Side-chain choices for a minibinder against a Devosia PIN domain protein

How can a binder cover nonpolar side chains when charged ones lie among them? This site on a PIN domain-containing protein from an unclassified Devosia mixes valine, isoleucine, leucine and tryptophan with acidic and basic residues. Burying hydrocarbon is generally favorable, while taking water away from a charge has a cost.

Target sequence: MLGVDTNVLVRFFVRDDEDQFSQAERLIGGAGSGTLFISPIVMVELNWVLRRVYRYSRQEVMDVLQGMTEFRQFQLGKREMITEALSLASASGVDFSDALIALLDREAGCTATVTFDVRALRLEQMLAVGEALN

Starting binder sequence: MTEEEYKAILENFFVQRSQITQDYNRALAEVEATASGEEDKQRRTAEALDEYVRAMEALFDEFDAQT

A model of the two together, with the target as the first chain:
Amino acid sequence: MLGVDTNVLVRFFVRDDEDQFSQAERLIGGAGSGTLFISPIVMVELNWVLRRVYRYSRQEVMDVLQGMTEFRQFQLGKREMITEALSLASASGVDFSDALIALLDREAGCTATVTFDVRALRLEQMLAVGEALN
Amino acid sequence: MTEEEYKAILENFFVQRSQITQDYNRALAEVEATASGEEDKQRRTAEALDEYVRAMEALFDEFDAQT
Repeated sequence: MLGVDTNVLVRFFVRDDEDQFSQAERLIGGAGSGTLFISPIVMVELNWVLRRVYRYSRQEVMDVLQGMTEFRQFQLGKREMITEALSLASASGVDFSDALIALLDREAGCTATVTFDVRALRLEQMLAVGEALN
Repeated sequence: MTEEEYKAILENFFVQRSQITQDYNRALAEVEATASGEEDKQRRTAEALDEYVRAMEALFDEFDAQT
């Protein structure tokens, strides 16, 4: 089983380098079911890079991330957590990466994830820096 | 900015992203190998994720400033 790095997925979805796209397409298209491991941190990074570097709209990125759950070739690490983060992002409008990081923190035993981002506070797991200091 | 300058900035971003992610994965592997119980494992896992998030935020800030 091979782990897939964020840069491979970026080349595949963005197609801003034809040679690297062709290589990524051959890798993914030729892979057996569940033979390509996608870590939850790669899902976080994919959302960030598409939004921050390639300026994809929120909906465009959510379509990509949902599509990631549908590739038979992919073994998603922490698939239930990823699905929960997608649901939270859709329902509450929070950023997918914020949601998934908060869930990873909860799994690691954190009572909350601290943030300066007001939009992230829509998520119950998030706490404002000022409130944490009280 | 020229196309060549933007391409160089973008390539550097992906190199740095790879290094940050590799450091995170190494930190997690070290926690697995050396943790002394579940509380220690949870604490050090949370610390590794927190450091990772800070490093990535700094990388995105740097990218934004250059572009």

The 67-residue minibinder meets the site with two helices. All structures and binding effects described here are computational estimates, which only experiments could confirm. Each variant makes substitutions in the incumbent, the best binder so far, and these carry forward only if the variant replaces it.

1. What happens on changing alanine 46 to asparagine and phenylalanine 63 to methionine, both in binder helix 2? Result: The variant ranks far worse, and the starting design remains the incumbent. Binder Ala46 originally grazes target Ala108 and Cys110, while binder Phe63 rests against target Val53. The variant cannot be placed reliably on the target, so its contacts are unknown, and this pair alone does not show which substitution is responsible.

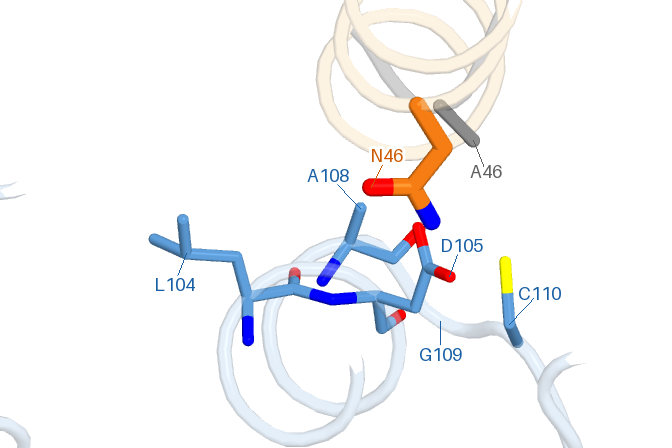
Alanine 46 to asparagine, overlaid on the earlier pose, with the old side chain gray, the new one orange and target residues including Ala108 and Cys110 blue. In every panel, a dashed line is a polar contact in that particular model; the text counts only contacts that most of the models share.

2. How does phenylalanine 14 to tryptophan, in helix 1, fare? Result: Predicted affinity decreases sharply, so Phe14 stays. Both rings contact target Asn7 and Val49, but tryptophan trades target Tyr54 for Val10. Binder Arg17 loses its hydrogen bond to target Asn7 and its packing against Thr6 and Glu45, while binder Asp50 approaches the like charge of target Asp105. The larger ring probably disturbs the fit beyond its own position.

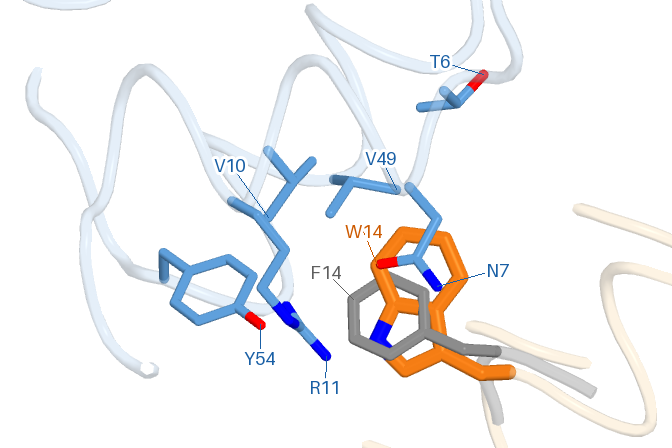
Phenylalanine 14 to tryptophan, with target Asn7, Val10, Val49 and Tyr54.

3. What follows from phenylalanine 14 to leucine together with tyrosine 24 to arginine? Result: The predicted effect is strongly negative, and neither is kept. In the incumbent, these helix 1 rings meet different patches: Phe14 lies against target Asn7, Val49 and Tyr54, and Tyr24 against target Ile41. No dependable arrangement emerges for the variant. Lost ring surface or a new charge beside isoleucine could each contribute.

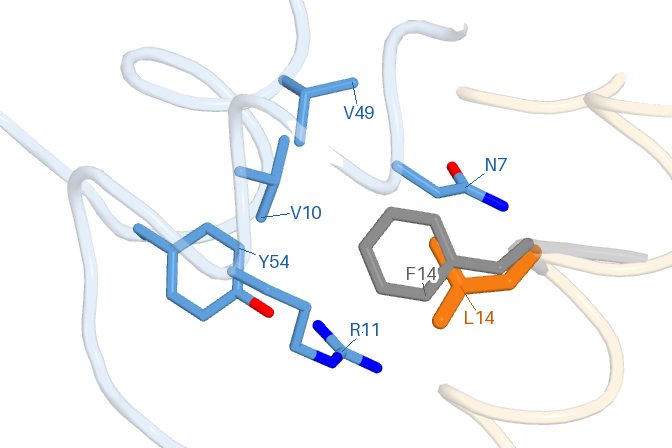
Phenylalanine 14 to leucine, overlaid on the earlier pose, with target Asn7, Val49 and Tyr54.

4. What does alanine 46 to leucine do? Result: This variant is expected to be a much weaker binder and is set aside. Alanine lightly touches target Ala108 and Cys110, whereas leucine finds no consistent partner. Packing also disappears between binder Arg17, Tyr24 and Gln42 and target Glu45, Ile41 and Ala108, respectively. Such scattered losses suggest that the added bulk shifts how the binder sits.

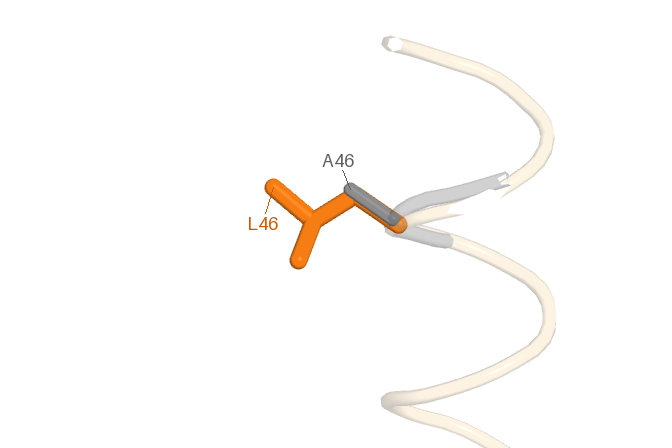
Alanine 46 to leucine, with the old binder overlaid on the new pose and no target residue near enough to draw.

5. How do arginine 17 to glutamine, in helix 1, and glutamine 42 to arginine, in helix 2, affect the design? Result: The variant ranks better and becomes the incumbent, carrying both substitutions. Binder Arg17 forms salt bridges with target Asp5 and Glu45 and hydrogen bonds with Thr6 and Asn7, while Gln17 only hydrogen-bonds to Glu45. Binder Arg42 contacts target Ala108, as glutamine does. Binder Phe14 loses target Tyr54, and binder Thr45 loses target Ala108. These contacts do not explain the gain. Burying arginine at position 17 may cost more than its bonds repay, but neither substitution can be credited alone.

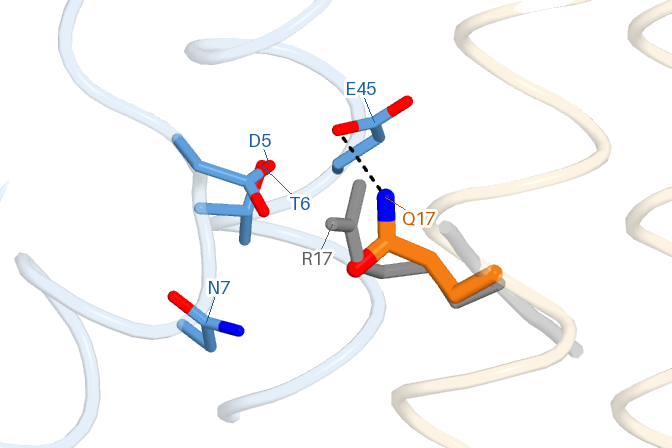
Arginine 17 to glutamine, with target Asp5, Thr6, Asn7 and Glu45.

6. What is the effect of phenylalanine 13 to valine with arginine 43 to asparagine? Result: Predicted affinity decreases greatly, and the incumbent stands. Binder Phe13, in helix 1, covers target Val49 and Val53, but the shorter valine only brushes the latter. In helix 2, Arg43 has a marginal contact with target Ala108 that asparagine lacks. New packing of binder Gln17 against target Glu45 and a salt bridge from binder Asp61 to target Arg52 do not compensate. Lost nonpolar coverage is a plausible cause, though the substitutions are not tested separately.

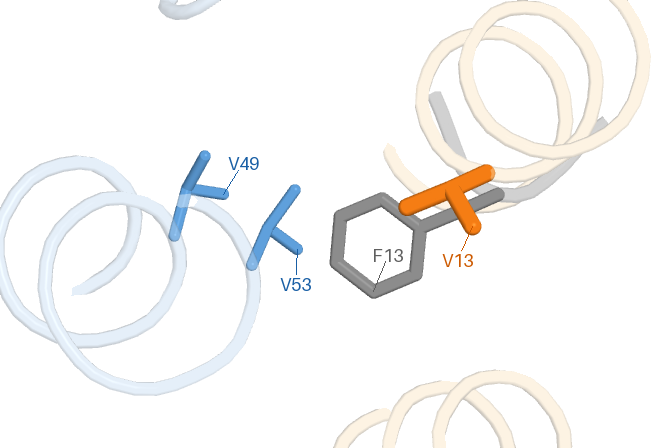
Phenylalanine 13 to valine, with target Val49 and Val53.

7. How does alanine 46 to isoleucine compare with the incumbent? Result: It ranks far worse, so Ala46 remains. Isoleucine makes fuller contact with target Ala108 and Cys110, and binder Ser18 gains a hydrogen bond to target Asp5, which leaves the decline unexplained by contacts. Since leucine and the asparagine-containing variant also rank far worse, this position appears to favor a small side chain.

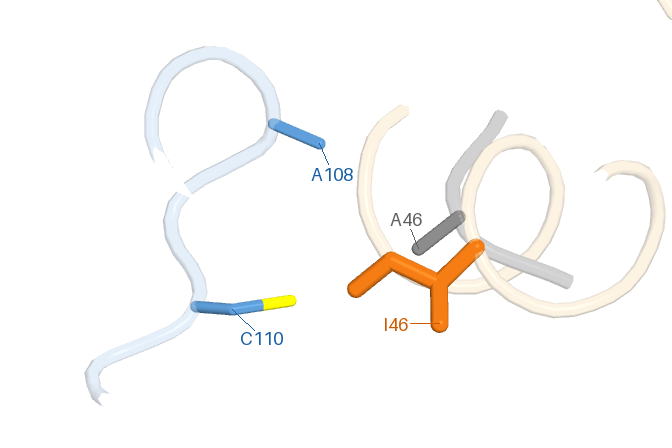
Alanine 46 to isoleucine, with target Ala108 and Cys110.

8. What comes of glutamate 11 to serine plus phenylalanine 14 to alanine, both in helix 1? Result: A much weaker binder is expected, and both are discarded. Binder Glu11 has no stable target partner, whereas Phe14 now sits against target Asn7, Val10 and Val49. The variant's placement is uncertain. A methyl group cannot fill the space of a ring, making position 14 the likelier cause, although serine's lower helix propensity may also matter.

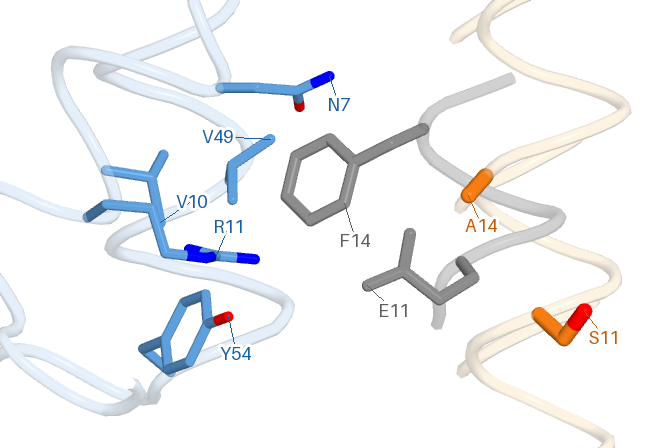
Phenylalanine 14 to alanine and glutamate 11 to serine, with target Asn7, Val10 and Val49.

9. How does the design respond to leucine 10 to glutamate and phenylalanine 13 to tryptophan? Result: The predicted effect is large and negative, leaving the incumbent in place. Binder Leu10, in helix 1, skims target Asp16, Val53 and Tyr54, while binder Phe13 covers target Val49 and Val53. With no trustworthy model of the new complex, explanations are tentative: glutamate might repel target Asp16, or tryptophan might crowd the valines.

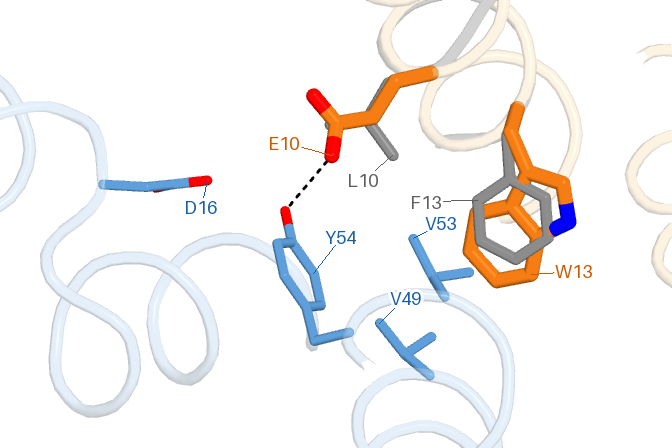
Leucine 10 to glutamate and phenylalanine 13 to tryptophan, with target Asp16, Val49, Val53 and Tyr54.

10. What about leucine 10 to phenylalanine combined with valine 53 to alanine in the binder? Result: The pair ranks far worse and is dropped. Binder Leu10 has only glancing contacts with target Asp16, Val53 and Tyr54, while the binder's own Val53, in helix 2, meets target Ile101. The variant has no well-defined binding geometry. Crowding at one position and lost packing at the other are both possible.

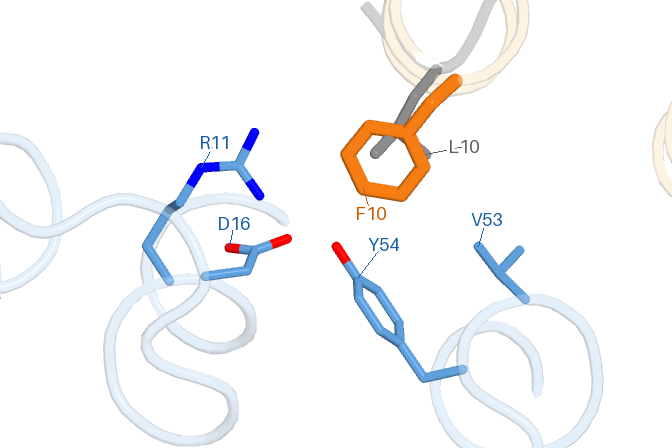
Leucine 10 to phenylalanine, with target Arg11, Asp16, Val53 and Tyr54.

11. What does glutamine 17 to methionine do? Result: Predicted affinity increases, and Met17 joins Arg42 in the new incumbent. Glutamine's hydrogen bond to target Glu45 gives way to packing against target Thr6, Glu45 and Val49, although binder Phe60 loses contact with that valine. Methionine is flexible and uncharged, so it probably fills this mixed surface without the cost of burying a strongly polar group.

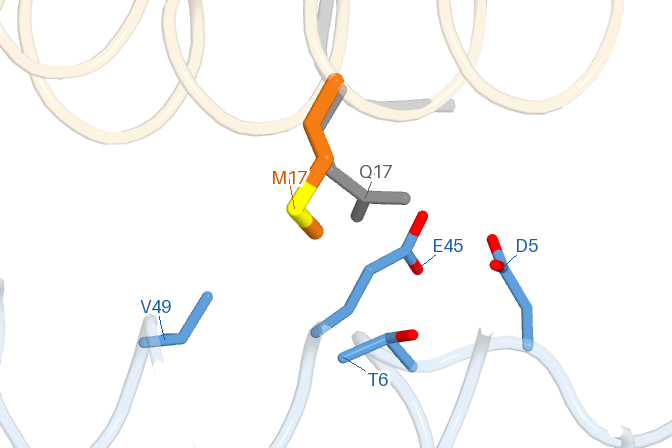
Glutamine 17 to methionine, with target Asp5, Thr6, Glu45 and Val49.

12. How does tyrosine 24 to valine fare? Result: The variant is expected to bind much more weakly, so Tyr24 is retained. The ring lies against target Ile41, which valine scarcely reaches. Binder Leu49 also loses target Leu104, while binder Arg42 gains target Gly109. Being nonpolar seems insufficient here, and the side chain probably needs reach as well.

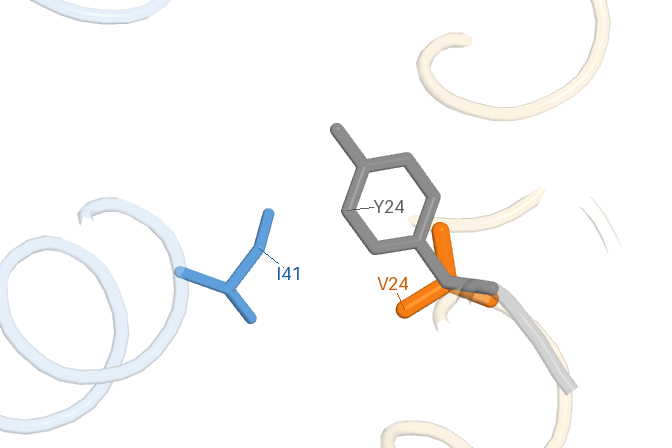
Tyrosine 24 to valine, with target Ile41.

13. What follows from tyrosine 52 to histidine, in helix 2? Result: The predicted effect is positive, and His52 enters the incumbent. Histidine preserves tyrosine's packing against target Ile41, Glu45 and Trp48 and its hydrogen bond to Glu45. Binder Phe14 gains target Arg11, binder Ser18 hydrogen-bonds to target Asp5, and binder Leu49 takes over target Ile101 from binder Val53. A smaller ring doing the same job may let both helices settle more favorably.

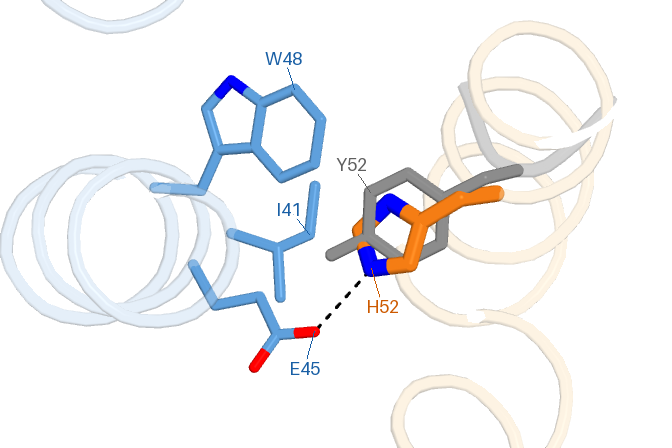
Tyrosine 52 to histidine, with target Ile41, Glu45 and Trp48.

14. What is the effect of phenylalanine 63 to methionine alone? Result: The ranking is essentially unchanged, and the incumbent keeps Phe63. The ring rests on target Val53, whereas methionine only grazes it, so close packing here seems dispensable. This points toward Asn46 as the problem in variant 1, although the surrounding binder now differs.

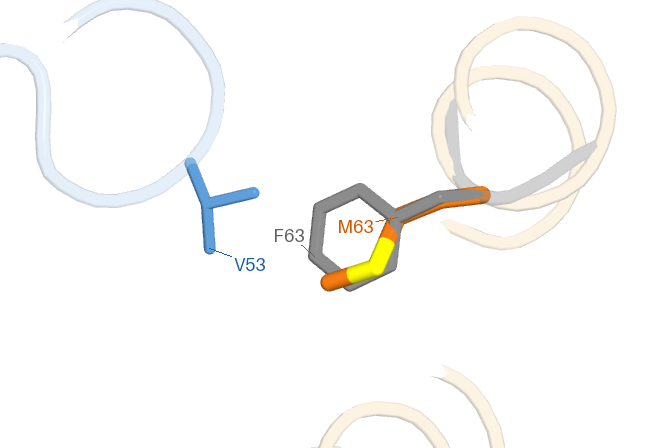
Phenylalanine 63 to methionine, with target Val53.

15. How does aspartate 64 to arginine, near the end of helix 2, affect the design? Result: Predicted affinity decreases steeply, and Asp64 stays. Aspartate forms a salt bridge with target Arg52. The variant adopts a different pose, in which arginine lies against target Glu25 and pairs with its charge. Replacing attraction to target Arg52 with repulsion plausibly disfavors the original arrangement.

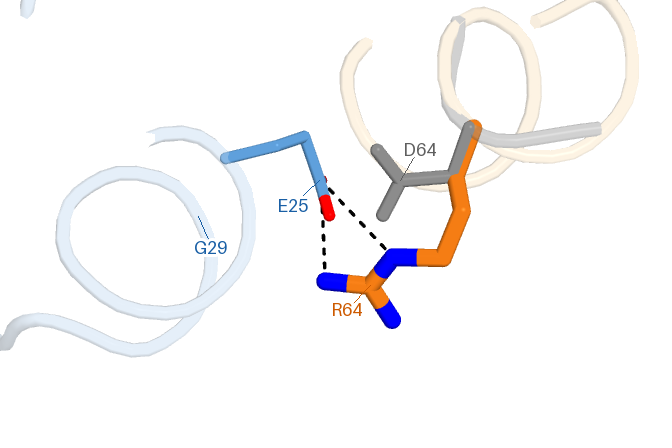
Aspartate 64 to arginine, with the old binder overlaid on the new pose beside target Glu25 and Gly29.

16. What happens with leucine 49 to phenylalanine and methionine 56 to tyrosine, both in helix 2? Result: The variant ranks far worse, and neither carries forward. In the incumbent, binder Leu49 fits against target Ile101 and Leu104, and binder Met56 against target Trp48. The new complex is too uncertain to interpret. Either rigid ring could overfill a space suited to a slimmer side chain, but their effects cannot be separated.

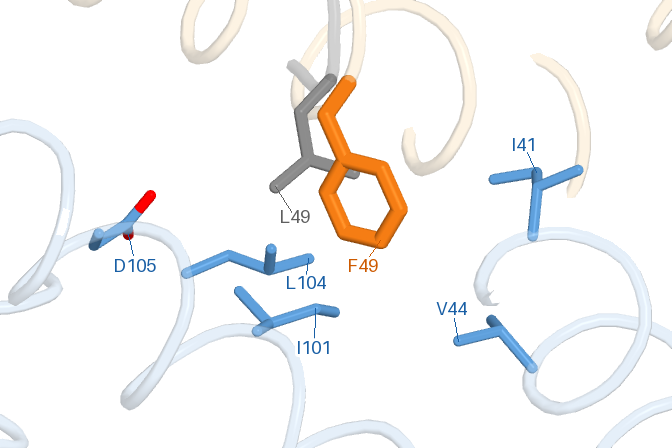
Leucine 49 to phenylalanine, with target Ile41, Val44, Ile101 and Leu104.

The best design overall is variant 13, whose net substitutions are arginine 17 to methionine, glutamine 42 to arginine and tyrosine 52 to histidine. It ranks far better than the start, and its interface is predicted with confidence.

Final binder sequence: MTEEEYKAILENFFVQMSQITQDYNRALAEVEATASGEEDKRRRTAEALDEHVRAMEALFDEFDAQT

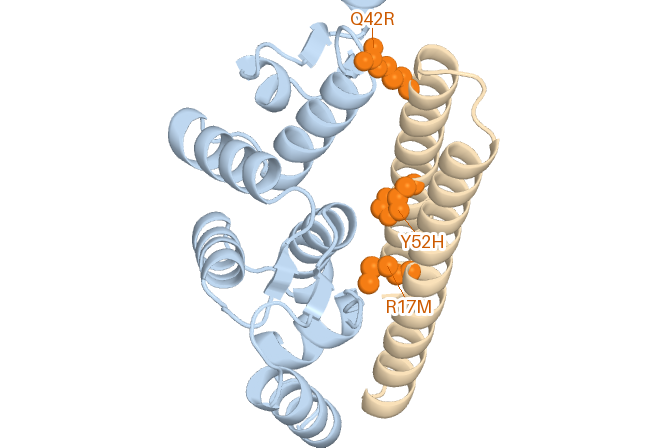
The final complex, with the target pale blue, the binder pale orange and side chains that differ from the start as orange spheres.

For this target, the predictions favor closely fitted nonpolar side chains supported by selected polar contacts. On helix 1, they favor phenylalanine at position 13 over target Val49 and Val53, and at 14 against target Asn7, Val10, Arg11 and Val49. Position 17 suits flexible, uncharged methionine despite the nearby acids, and position 24 suits a side chain such as tyrosine that reaches target Ile41. Binder Ser18 and Thr21 supply hydrogen bonds to target Asp5 and Glu45, respectively.

On helix 2, the predictions favor small alanine at 46, a compact hydrogen-bonding ring at 52 beside target Glu45, and a negative charge at 64 opposite target Arg52. Binder Leu49 covers target Ile101 and Leu104, while binder Met56 and Phe60 lie against target Trp48, though none of these is tested alone. The separate value of binder Arg42 is also unknown, and position 63 tolerates methionine.

The predictions argue against enlarging binder positions 14 or 46, shortening 24 to valine, or reversing the charge at 64. Paired substitutions also caution, less directly, against replacing Phe13, shrinking Phe14 or adding bulk at 49 and 56. Extra contacts and salt bridges do not by themselves signal higher predicted affinity, so each side chain is best judged by how the whole interface accommodates it.